The target is the chemotaxis protein CheW from a Thermotogota bacterium, or possibly one domain of it. CheW couples chemoreceptors to the kinase CheA.

Target sequence: MWIPQGWLHDTKEGILVNESVELLEFKIGKQSLAFDVDAVEMVIEAPETTVVPGAPDFVRGVINLRGRIVTVIDLAMILELDIGDREPDQVLVLKVDGEEYGIPVHGVDEVFTIETSDIETPVSRSEKYVNKVKGIIKREDRLILYLDVNKILNIGEKEG

The site centers on the target strand from Glu41 to Glu45. Around it lie Val40, Ala46 and Pro47, a turn carrying Asn64, Arg66 and Gly67, and the stretch from Val108 to Val111. The binder is a nanobody of 120 residues.

Starting nanobody sequence: EVQLVESGGGLVQPGGSLRLSCAASGFSISGYAMAWFRQAPGKEREFVAESTNTGRLAYGASVVGRFTMSRDDSKNTVYLQMNSLRAEDTAVYYCAADTSPAGAEPNYYWGQGTLVTVSS

Computed backbone of the complex, before any changes:
Amino acid sequence: MWIPQGWLHDTKEGILVNESVELLEFKIGKQSLAFDVDAVEMVIEAPETTVVPGAPDFVRGVINLRGRIVTVIDLAMILELDIGDREPDQVLVLKVDGEEYGIPVHGVDEVFTIETSDIETPVSRSEKYVNKVKGIIKREDRLILYLDVNKILNIGEKEG
Amino acid sequence: EVQLVESGGGLVQPGGSLRLSCAASGFSISGYAMAWFRQAPGKEREFVAESTNTGRLAYGASVVGRFTMSRDDSKNTVYLQMNSLRAEDTAVYYCAADTSPAGAEPNYYWGQGTLVTVSS
């Protein structure tokens, strides 16, 4: 039995190549959201946040994470999400370009892998979502907003 | 003599579970932050889990939801329950004790490590 001539040309290094990403799903209120797992360093139980006078409204304050001062960003305010009556009890610690940021959240799920072909392009949205959402992921019981961490944090934009 | 001795590593199939233990001797873990790290071949040492000196838990993003750290100060031992194991969890797992003052940068005392291999 021989191998068809075209079969080896259809496999790269002996495997079929699919583009995929690894994401960490979390919740703020009832909204499901996700970041690339590579942007998330750790998930911690929320410590006391120290208010910083004069900070922008979306900055809740700072926390001391093992001797490092970490700015806490109010993602619910940035995205205009309803957090309900309970305060977030976990913090996602993001690390982007050597800087750490804390995102208070209500719950964190397991890391999952999804093929990029299964991520839907977001439709036109209000100004609160402009460029902050990279895609929409459908689950049986929910929609997950796949967020652009750099746009959320304004990293790479020319703002002070 | 101060020692941290990890045990419980071994070969396990994907989807399986292992429980690691770290027995401390020569000091009491009570009041210290204790942590688990791992190092896969060719990679930098990666944070896995921590229980602070006040008992707050932290987990690396790649293991949250699958791994659970606990401590039993009366047995001077910490544990890492690893569930839903994946090939990428293959690494040498290290126990560490943070010897620094509270609120300071960690200064870790390391165990020798235990190998976990996730393979069919």
């Amino acid at each position: 039995m021989w191998i068809p001539q075209g079969w080896l040309h259809d496999t790269k290094e002996g495997i079929l190549v699919n583009e995929s990403v690894e994401l960490l799903e979390f919740k703020i209120g009832k909204q499901s959201l996700a970041f690339d797992v590579d942007a998330v360093e750790m998930v911690i139980e929320a410590p006391e946040t120290t208010v910083v006078p004069g900070a922008p409204d979306f900055v809740r304050g700072v926390i001391n994470l093992r001797g490092r001062i970490v700015t806490v960003i109010d993602l619910a305010m940035i995205l205009e999400l309803d957090i309900g009556d309970r305060e977030p009890d976990q913090v996602l610690v993001l690390k982007v370009d050597g800087e750490e940021y804390g995102i208070p959240v209500h719950g964190v799920d397991e890391v999952f892998t999804i093929e990029t072909s299964d991520i839907e392009t977001p439709v036109s949205r209000s100004e609160k979502y402009v460029n902050k959402v990279k895609g929409i992921i459908k689950r049986e019981d929910r929609l997950i907003l796949y967020l652009d961490v750099n746009k959320i944090l304004n990293i790479g934009e020319k703002e002070g | 003599e101060v020692q941290l001795v990890e045990s419980g590593g071994g070969l396990v199939q994907p989807g399986g579970s292992l429980r690691l233990s770290c027995a401390a001797s020569g000091f009491s873990i009570s009041g210290y932050a204790m942590a688990w790290f791992r190092q896969a071949p060719g990679k930098e040492r990666e944070f896995v889990a921590e229980s602070t000196n006040t008992g707050r838990l932290a987990y690396g993003a790649s293991v949250v939801g699958r791994f659970t750290m606990s401590r039993d100060d009366s047995k001077n031992t910490v544990y890492l329950q690893m569930n839903s194991l994946r090939a990428e969890d293959t690494a040498v797992y290290y126990c560490a004790a943070d010897t620094s003052p509270a609120g300071a940068e960690p200064n870790y005392y390391w165990g020798q490590g235990t190998l976990v291999t996730v393979s069919s």

Both chains are numbered sequentially, with no antibody numbering scheme. All structures and outcomes here are computed predictions, and none comes from an experiment. Mutations are always in the binder, and each candidate is built on and compared with the best design so far.

## Candidate 1: Gly103Thr

Gly103Thr, in CDR3, leaves predicted affinity about the same. Glycine forms a backbone-to-backbone hydrogen bond with target Gly67, and threonine keeps it. That bond needs no side chain, and the added one brings no evident benefit, so the starting design stays.

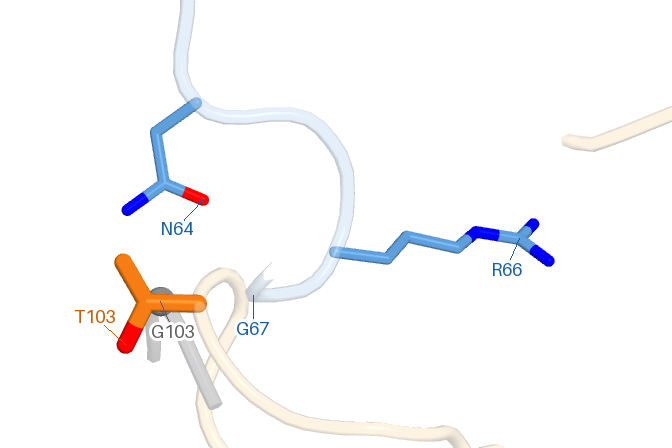
Gly103Thr near target Asn64, Arg66 and Gly67, with the old side chain gray, the new one orange and target residues blue. Each close-up shows one of several predicted models, with close polar atoms joined by dashes; only those that persist from model to model count as bonds in the text.

## Candidate 2: Tyr59Leu

With Tyr59Leu in CDR2, predicted affinity is essentially unchanged. Both residues pair their backbone with that of target Val43. The tyrosine ring seems to offer nothing that a smaller hydrophobic side chain cannot match. The mutation is not kept.

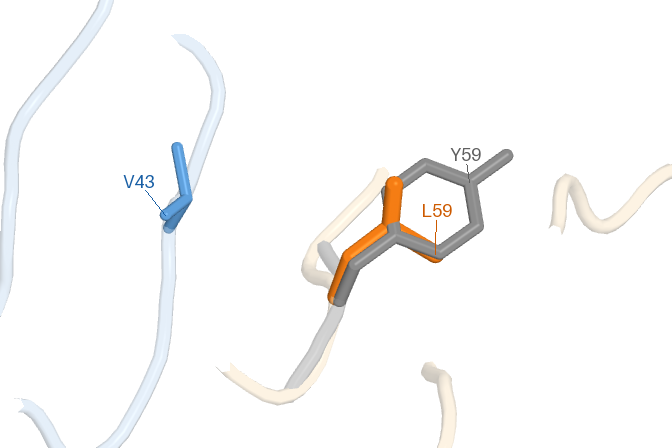
Tyr59Leu beside target Val43.

## Candidate 3: Glu50Leu + Glu105Met

Predicted affinity is much lower for Glu50Leu + Glu105Met, in CDR2 and CDR3. Glu50 forms a salt bridge with target Arg66, while Glu105 only grazes target Arg66 and Gly67. The variant cannot be placed reliably on the target and is dropped. Leucine cannot pair with arginine's positive charge, which makes the lost bridge the likelier cause, though the two mutations are not separated.

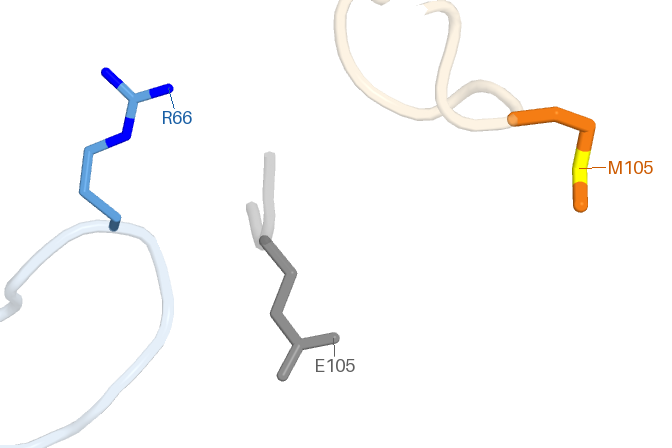
Glu105Met near target Arg66, with the variant laid onto the earlier design's pose.

## Candidate 4: Ala58Ile

Ala58Ile, in CDR2, makes predicted affinity far lower. Alanine's methyl group rests against target Ile44, between two binder residues whose backbones bond to the target strand. With isoleucine, no dependable binding mode emerges. A larger, branched side chain probably lacks room here and pushes the backbones apart. Alanine stays.

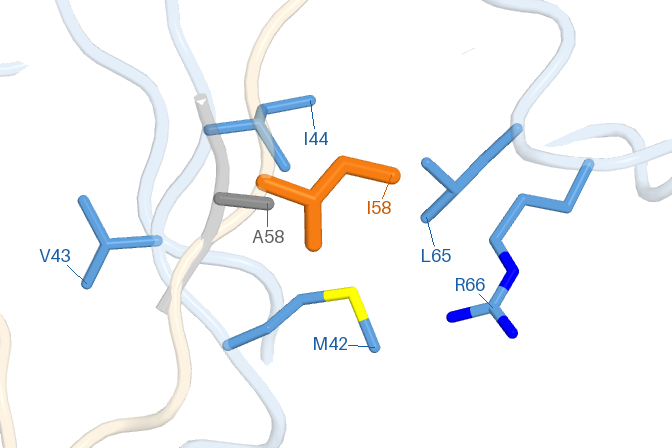
Ala58Ile among target Met42, Val43, Ile44, Leu65 and Arg66.

## Candidate 5: Glu50Gln + Leu57Val

The CDR2 pair Glu50Gln + Leu57Val also gives much lower predicted affinity. Before the change, Glu50 bridges to target Arg66 and Leu57 pairs its backbone with target Glu45. Afterward, the binder's position is uncertain. Glutamine keeps glutamate's shape but loses its charge, while valine branches close to the bonded backbone. Either could be responsible, and neither is kept.

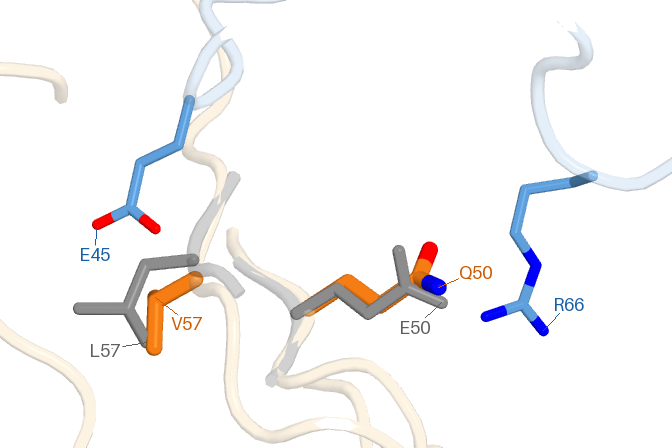
Leu57Val + Glu50Gln near target Glu45 and Arg66, with the variant laid onto the earlier design's pose.

## Candidate 6: Tyr59Trp

For Tyr59Trp in CDR2, predicted affinity is higher. Tryptophan preserves the backbone bond to target Val43 and adds side-chain contact with target Val43 and Glu45. Binder Leu57 now leans against Glu45 too. These two target side chains point to the same face of the strand, and the broad indole ring appears to cover them better than tyrosine does. This becomes the best design so far.

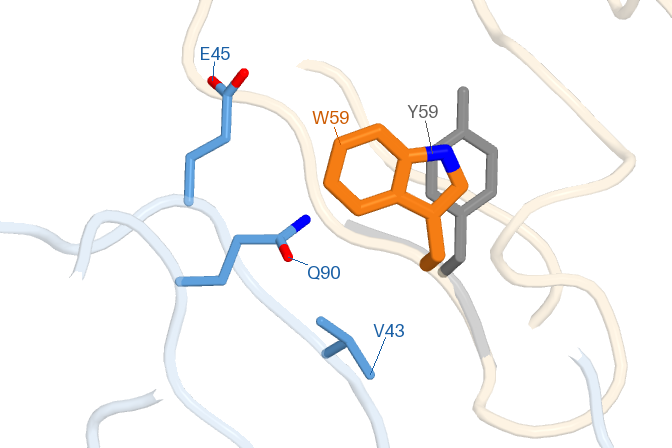
Tyr59Trp with target Val43, Glu45 and Gln90.

## Candidate 7: Leu57Ile + Ala58Val

Leu57Ile + Ala58Val, both in CDR2, sends predicted affinity far lower. Leu57 lies against target Glu45 and hydrogen-bonds to it through the binder backbone, and Ala58 meets target Ile44. The variant has no trustworthy placement and is set aside. Valine may crowd position 58 as isoleucine seemed to, but branching at position 57 could also contribute.

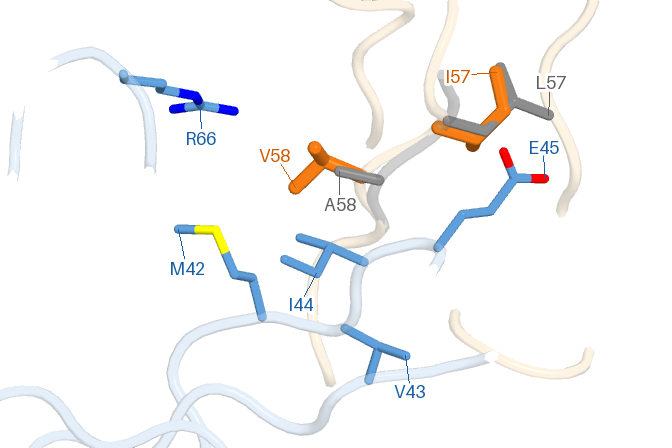
Leu57Ile + Ala58Val with target Met42, Val43, Ile44, Glu45 and Arg66.

## Candidate 8: Gly55Tyr

Predicted affinity is much lower with Gly55Tyr in CDR2. Glycine makes only glancing contact with target Glu45, yet the tyrosine variant finds no clear way to sit on the target. So light a contact does not explain the loss. The loop may need glycine's backbone freedom, or the ring may not fit. Glycine is retained.

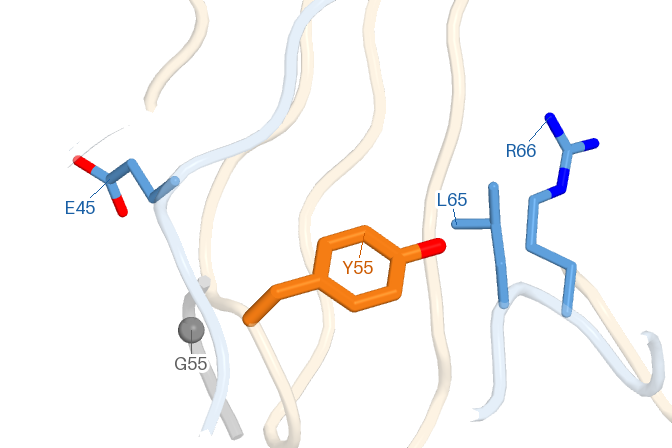
Gly55Tyr near target Glu45, Leu65 and Arg66, with the variant laid onto the earlier design's pose.

## Candidate 9: Asp98Asn

Asp98Asn, at the start of CDR3, yields higher predicted affinity. Neither residue touches the target consistently, so the contacts offer no explanation. Removing a negative charge might change how the loop sits, or ease repulsion from an acidic target. Asn98 joins Trp59 in the best design so far.

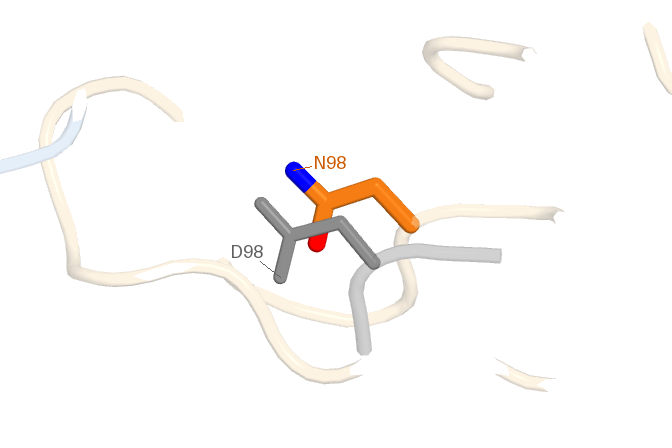
Asp98Asn, with no target residue close enough to be drawn.

## Candidate 10: Trp59Glu

With Trp59Glu in CDR2, predicted affinity is far lower. The backbone bond to target Val43 survives, but the ring's contacts with target Val43 and Glu45 disappear, as does the packing of binder Leu57 against Glu45. Glutamate probably both covers the strand poorly and repels Glu45. Backbone pairing alone is evidently not enough, and tryptophan stays.

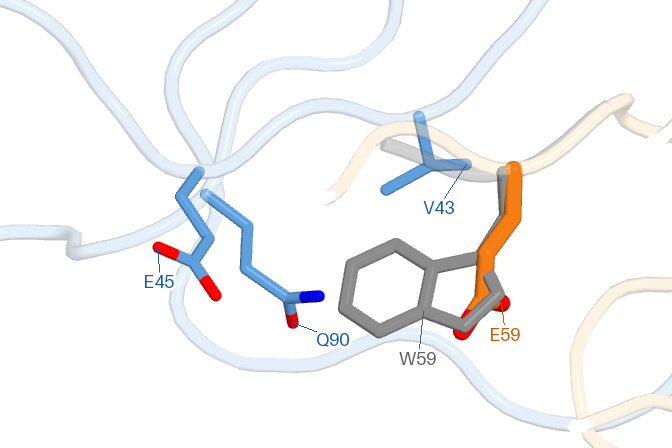
Trp59Glu with target Val43, Glu45 and Gln90.

## Candidate 11: Trp59Ala + Ala104Trp

Trp59Ala + Ala104Trp, in CDR2 and CDR3, leaves predicted affinity much lower. The pair removes the ring covering target Val43 and Glu45 and adds bulk where alanine just brushes target Arg66 and Gly67. The resulting complex is too uncertain to read contacts from. Losing Trp59 is a plausible cause, but crowding at position 104 cannot be excluded. Both mutations are discarded.

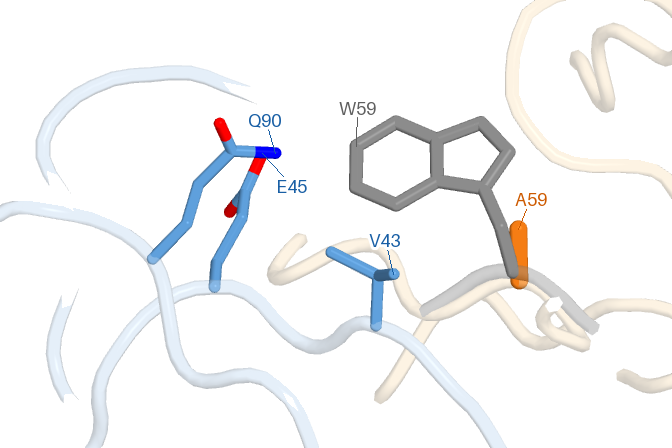
Trp59Ala with target Val43, Glu45 and Gln90.

## Candidate 12: Gly103Ala

Predicted affinity is lower for Gly103Ala in CDR3. In the best design so far, the backbone of Gly103 hydrogen-bonds to target Asn64. Alanine loses that bond and only skims target Arg66. Threonine was tolerated earlier, when the partner was target Gly67, so any preference for glycine seems to depend on the loop's present arrangement. Glycine remains.

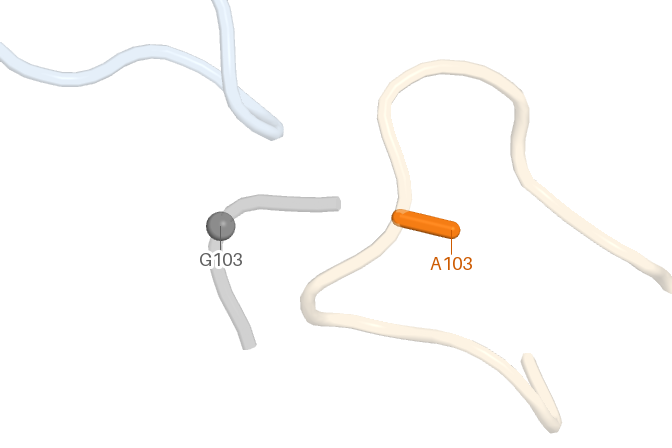
Gly103Ala, with the old binder laid onto the new pose and no target residue close enough to be drawn.

## Candidate 13: Trp59Tyr + Ala104Gly

Combining Trp59Tyr in CDR2 with Ala104Gly in CDR3 gives lower predicted affinity. Tyrosine holds the backbone bond to target Val43 but gives up the side-chain contacts with target Val43 and Glu45. Framework Val64 also loses touch with target Leu24. Glycine, like alanine, sits at the fringe of target Arg66 and Gly67. The result fits the earlier advantage of tryptophan over tyrosine, although this pair alone cannot assign the loss. It is not adopted.

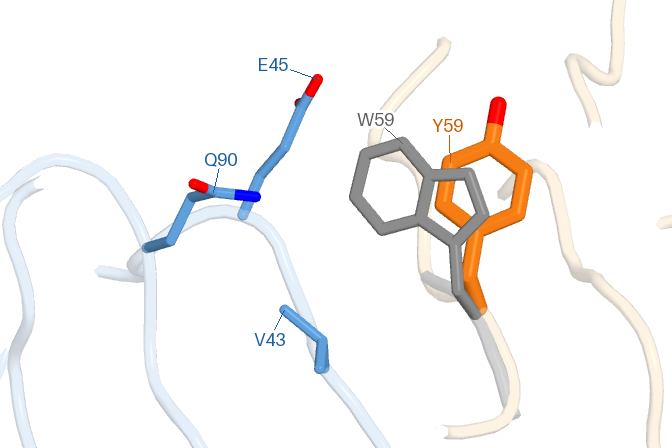
Trp59Tyr with target Val43, Glu45 and Gln90.

## Candidate 14: Asn53Trp + Glu105Pro

Asn53Trp + Glu105Pro, in CDR2 and CDR3, brings higher predicted affinity. Position 53 has no lasting target contact before or after, and position 105 stays marginally in touch with target Arg66 and Gly67. Binder Arg56 even loses its contact with target Pro47, so the contacts do not account for the gain. Proline may stiffen CDR3, and it removes another negative charge, but neither mutation is tested alone. Both enter the best design so far.

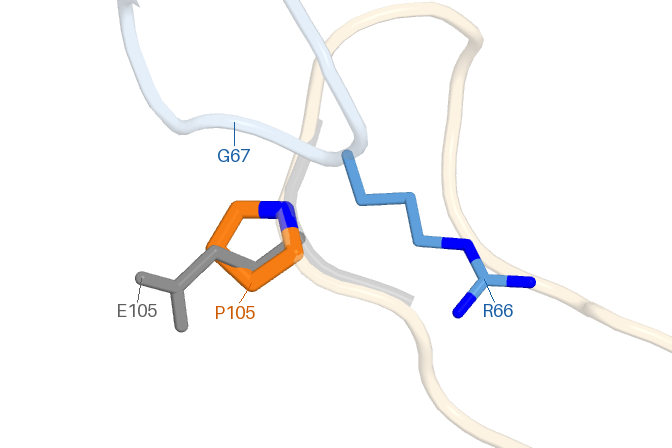
Glu105Pro near target Arg66 and Gly67.

## Candidate 15: Ala104Gly

On its own, Ala104Gly in CDR3 leaves predicted affinity about level. Glycine keeps alanine's faint contact with target Arg66 and Gly67, and binder Arg56 again meets target Pro47. The methyl group seems dispensable, which points to Trp59Tyr as the cause in candidate 13, although the background differs. Alanine stays.

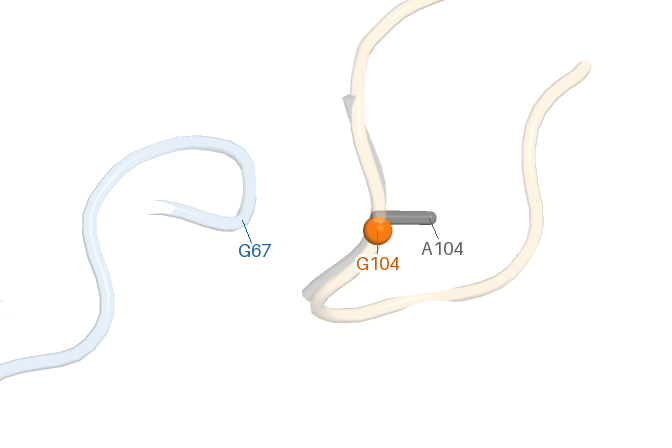
Ala104Gly near target Gly67.

## Candidate 16: Ala104Asp

With Ala104Asp in CDR3, predicted affinity is lower. Alanine's light contact with target Arg66 and Gly67 vanishes, and aspartate forms no salt bridge with the arginine. Binder Gly103 loses its bond to target Asn64 and framework Phe47 leaves target Met42, though binder Arg56 regains target Pro47. The charged side chain may displace the loop and disturb nearby packing. It is not kept.

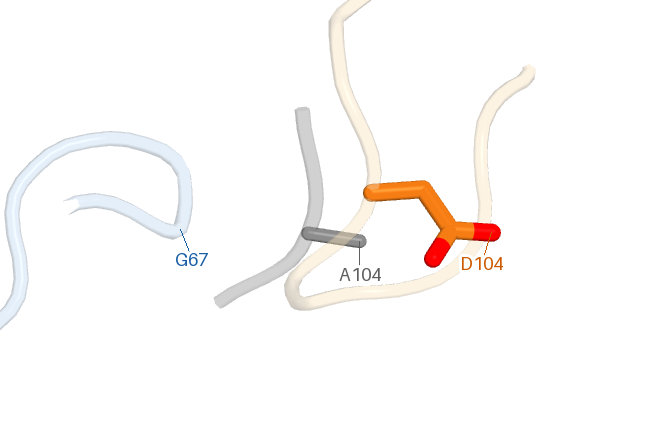
Ala104Asp near target Gly67.

## The resulting design

Candidate 14 is the best design overall, carrying Asn53Trp + Tyr59Trp + Asp98Asn + Glu105Pro. Its predicted affinity is much higher than the starting design's, and its interface is modelled with confidence.

Final nanobody sequence: EVQLVESGGGLVQPGGSLRLSCAASGFSISGYAMAWFRQAPGKEREFVAESTWTGRLAWGASVVGRFTMSRDDSKNTVYLQMNSLRAEDTAVYYCAANTSPAGAPPNYYWGQGTLVTVSS

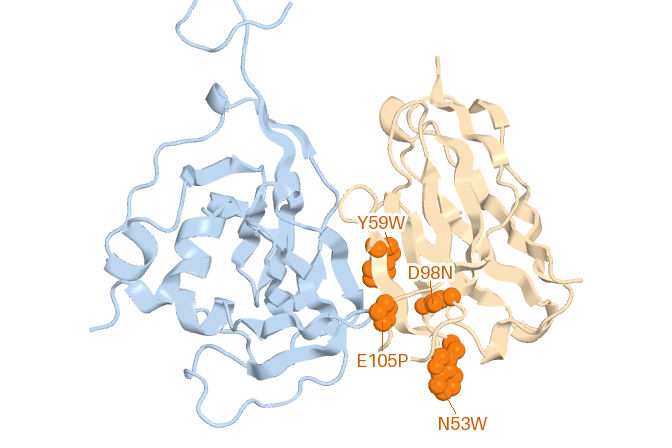
The whole final complex, with the target pale blue, the binder pale orange and the side chains that differ from the start as orange spheres.

## What this target wants

The predictions favor a CDR2 that runs along the target strand, pairing the backbones of binder positions 57 and 59 with target Glu45 and Val43. Position 59 does best with tryptophan's broad ring. Tyrosine and leucine do less well, and glutamate far less. Position 58 favors a small alanine against target Ile44, and position 55 favors glycine over a bulky ring. Leu57 and the Glu50 salt bridge to target Arg66 are worth preserving, though both were changed only in pairs.

The framework extends the modelled interface. Binder Phe47 rests against target Met42 and Arg66, Ala61 against target Val40, and Val64 against target Leu24, Val43 and Val108. Binder Arg86 forms a salt bridge with target Glu110 and a hydrogen bond to the backbone of target Val111, and binder Arg66 also touches Glu110. Binder Glu88 sits near the like-charged target Glu22. None of these positions was varied.

In CDR3, the predictions favor Asn98, glycine at 103 for the bond to target Asn64, and a small, neutral residue at 104. Trp53 and Pro105 are favored as a pair, for reasons the contacts leave open. The changes to avoid are added bulk at 55 or 58, an acidic residue at 59 or 104 and, less certainly, loss of the charge at 50.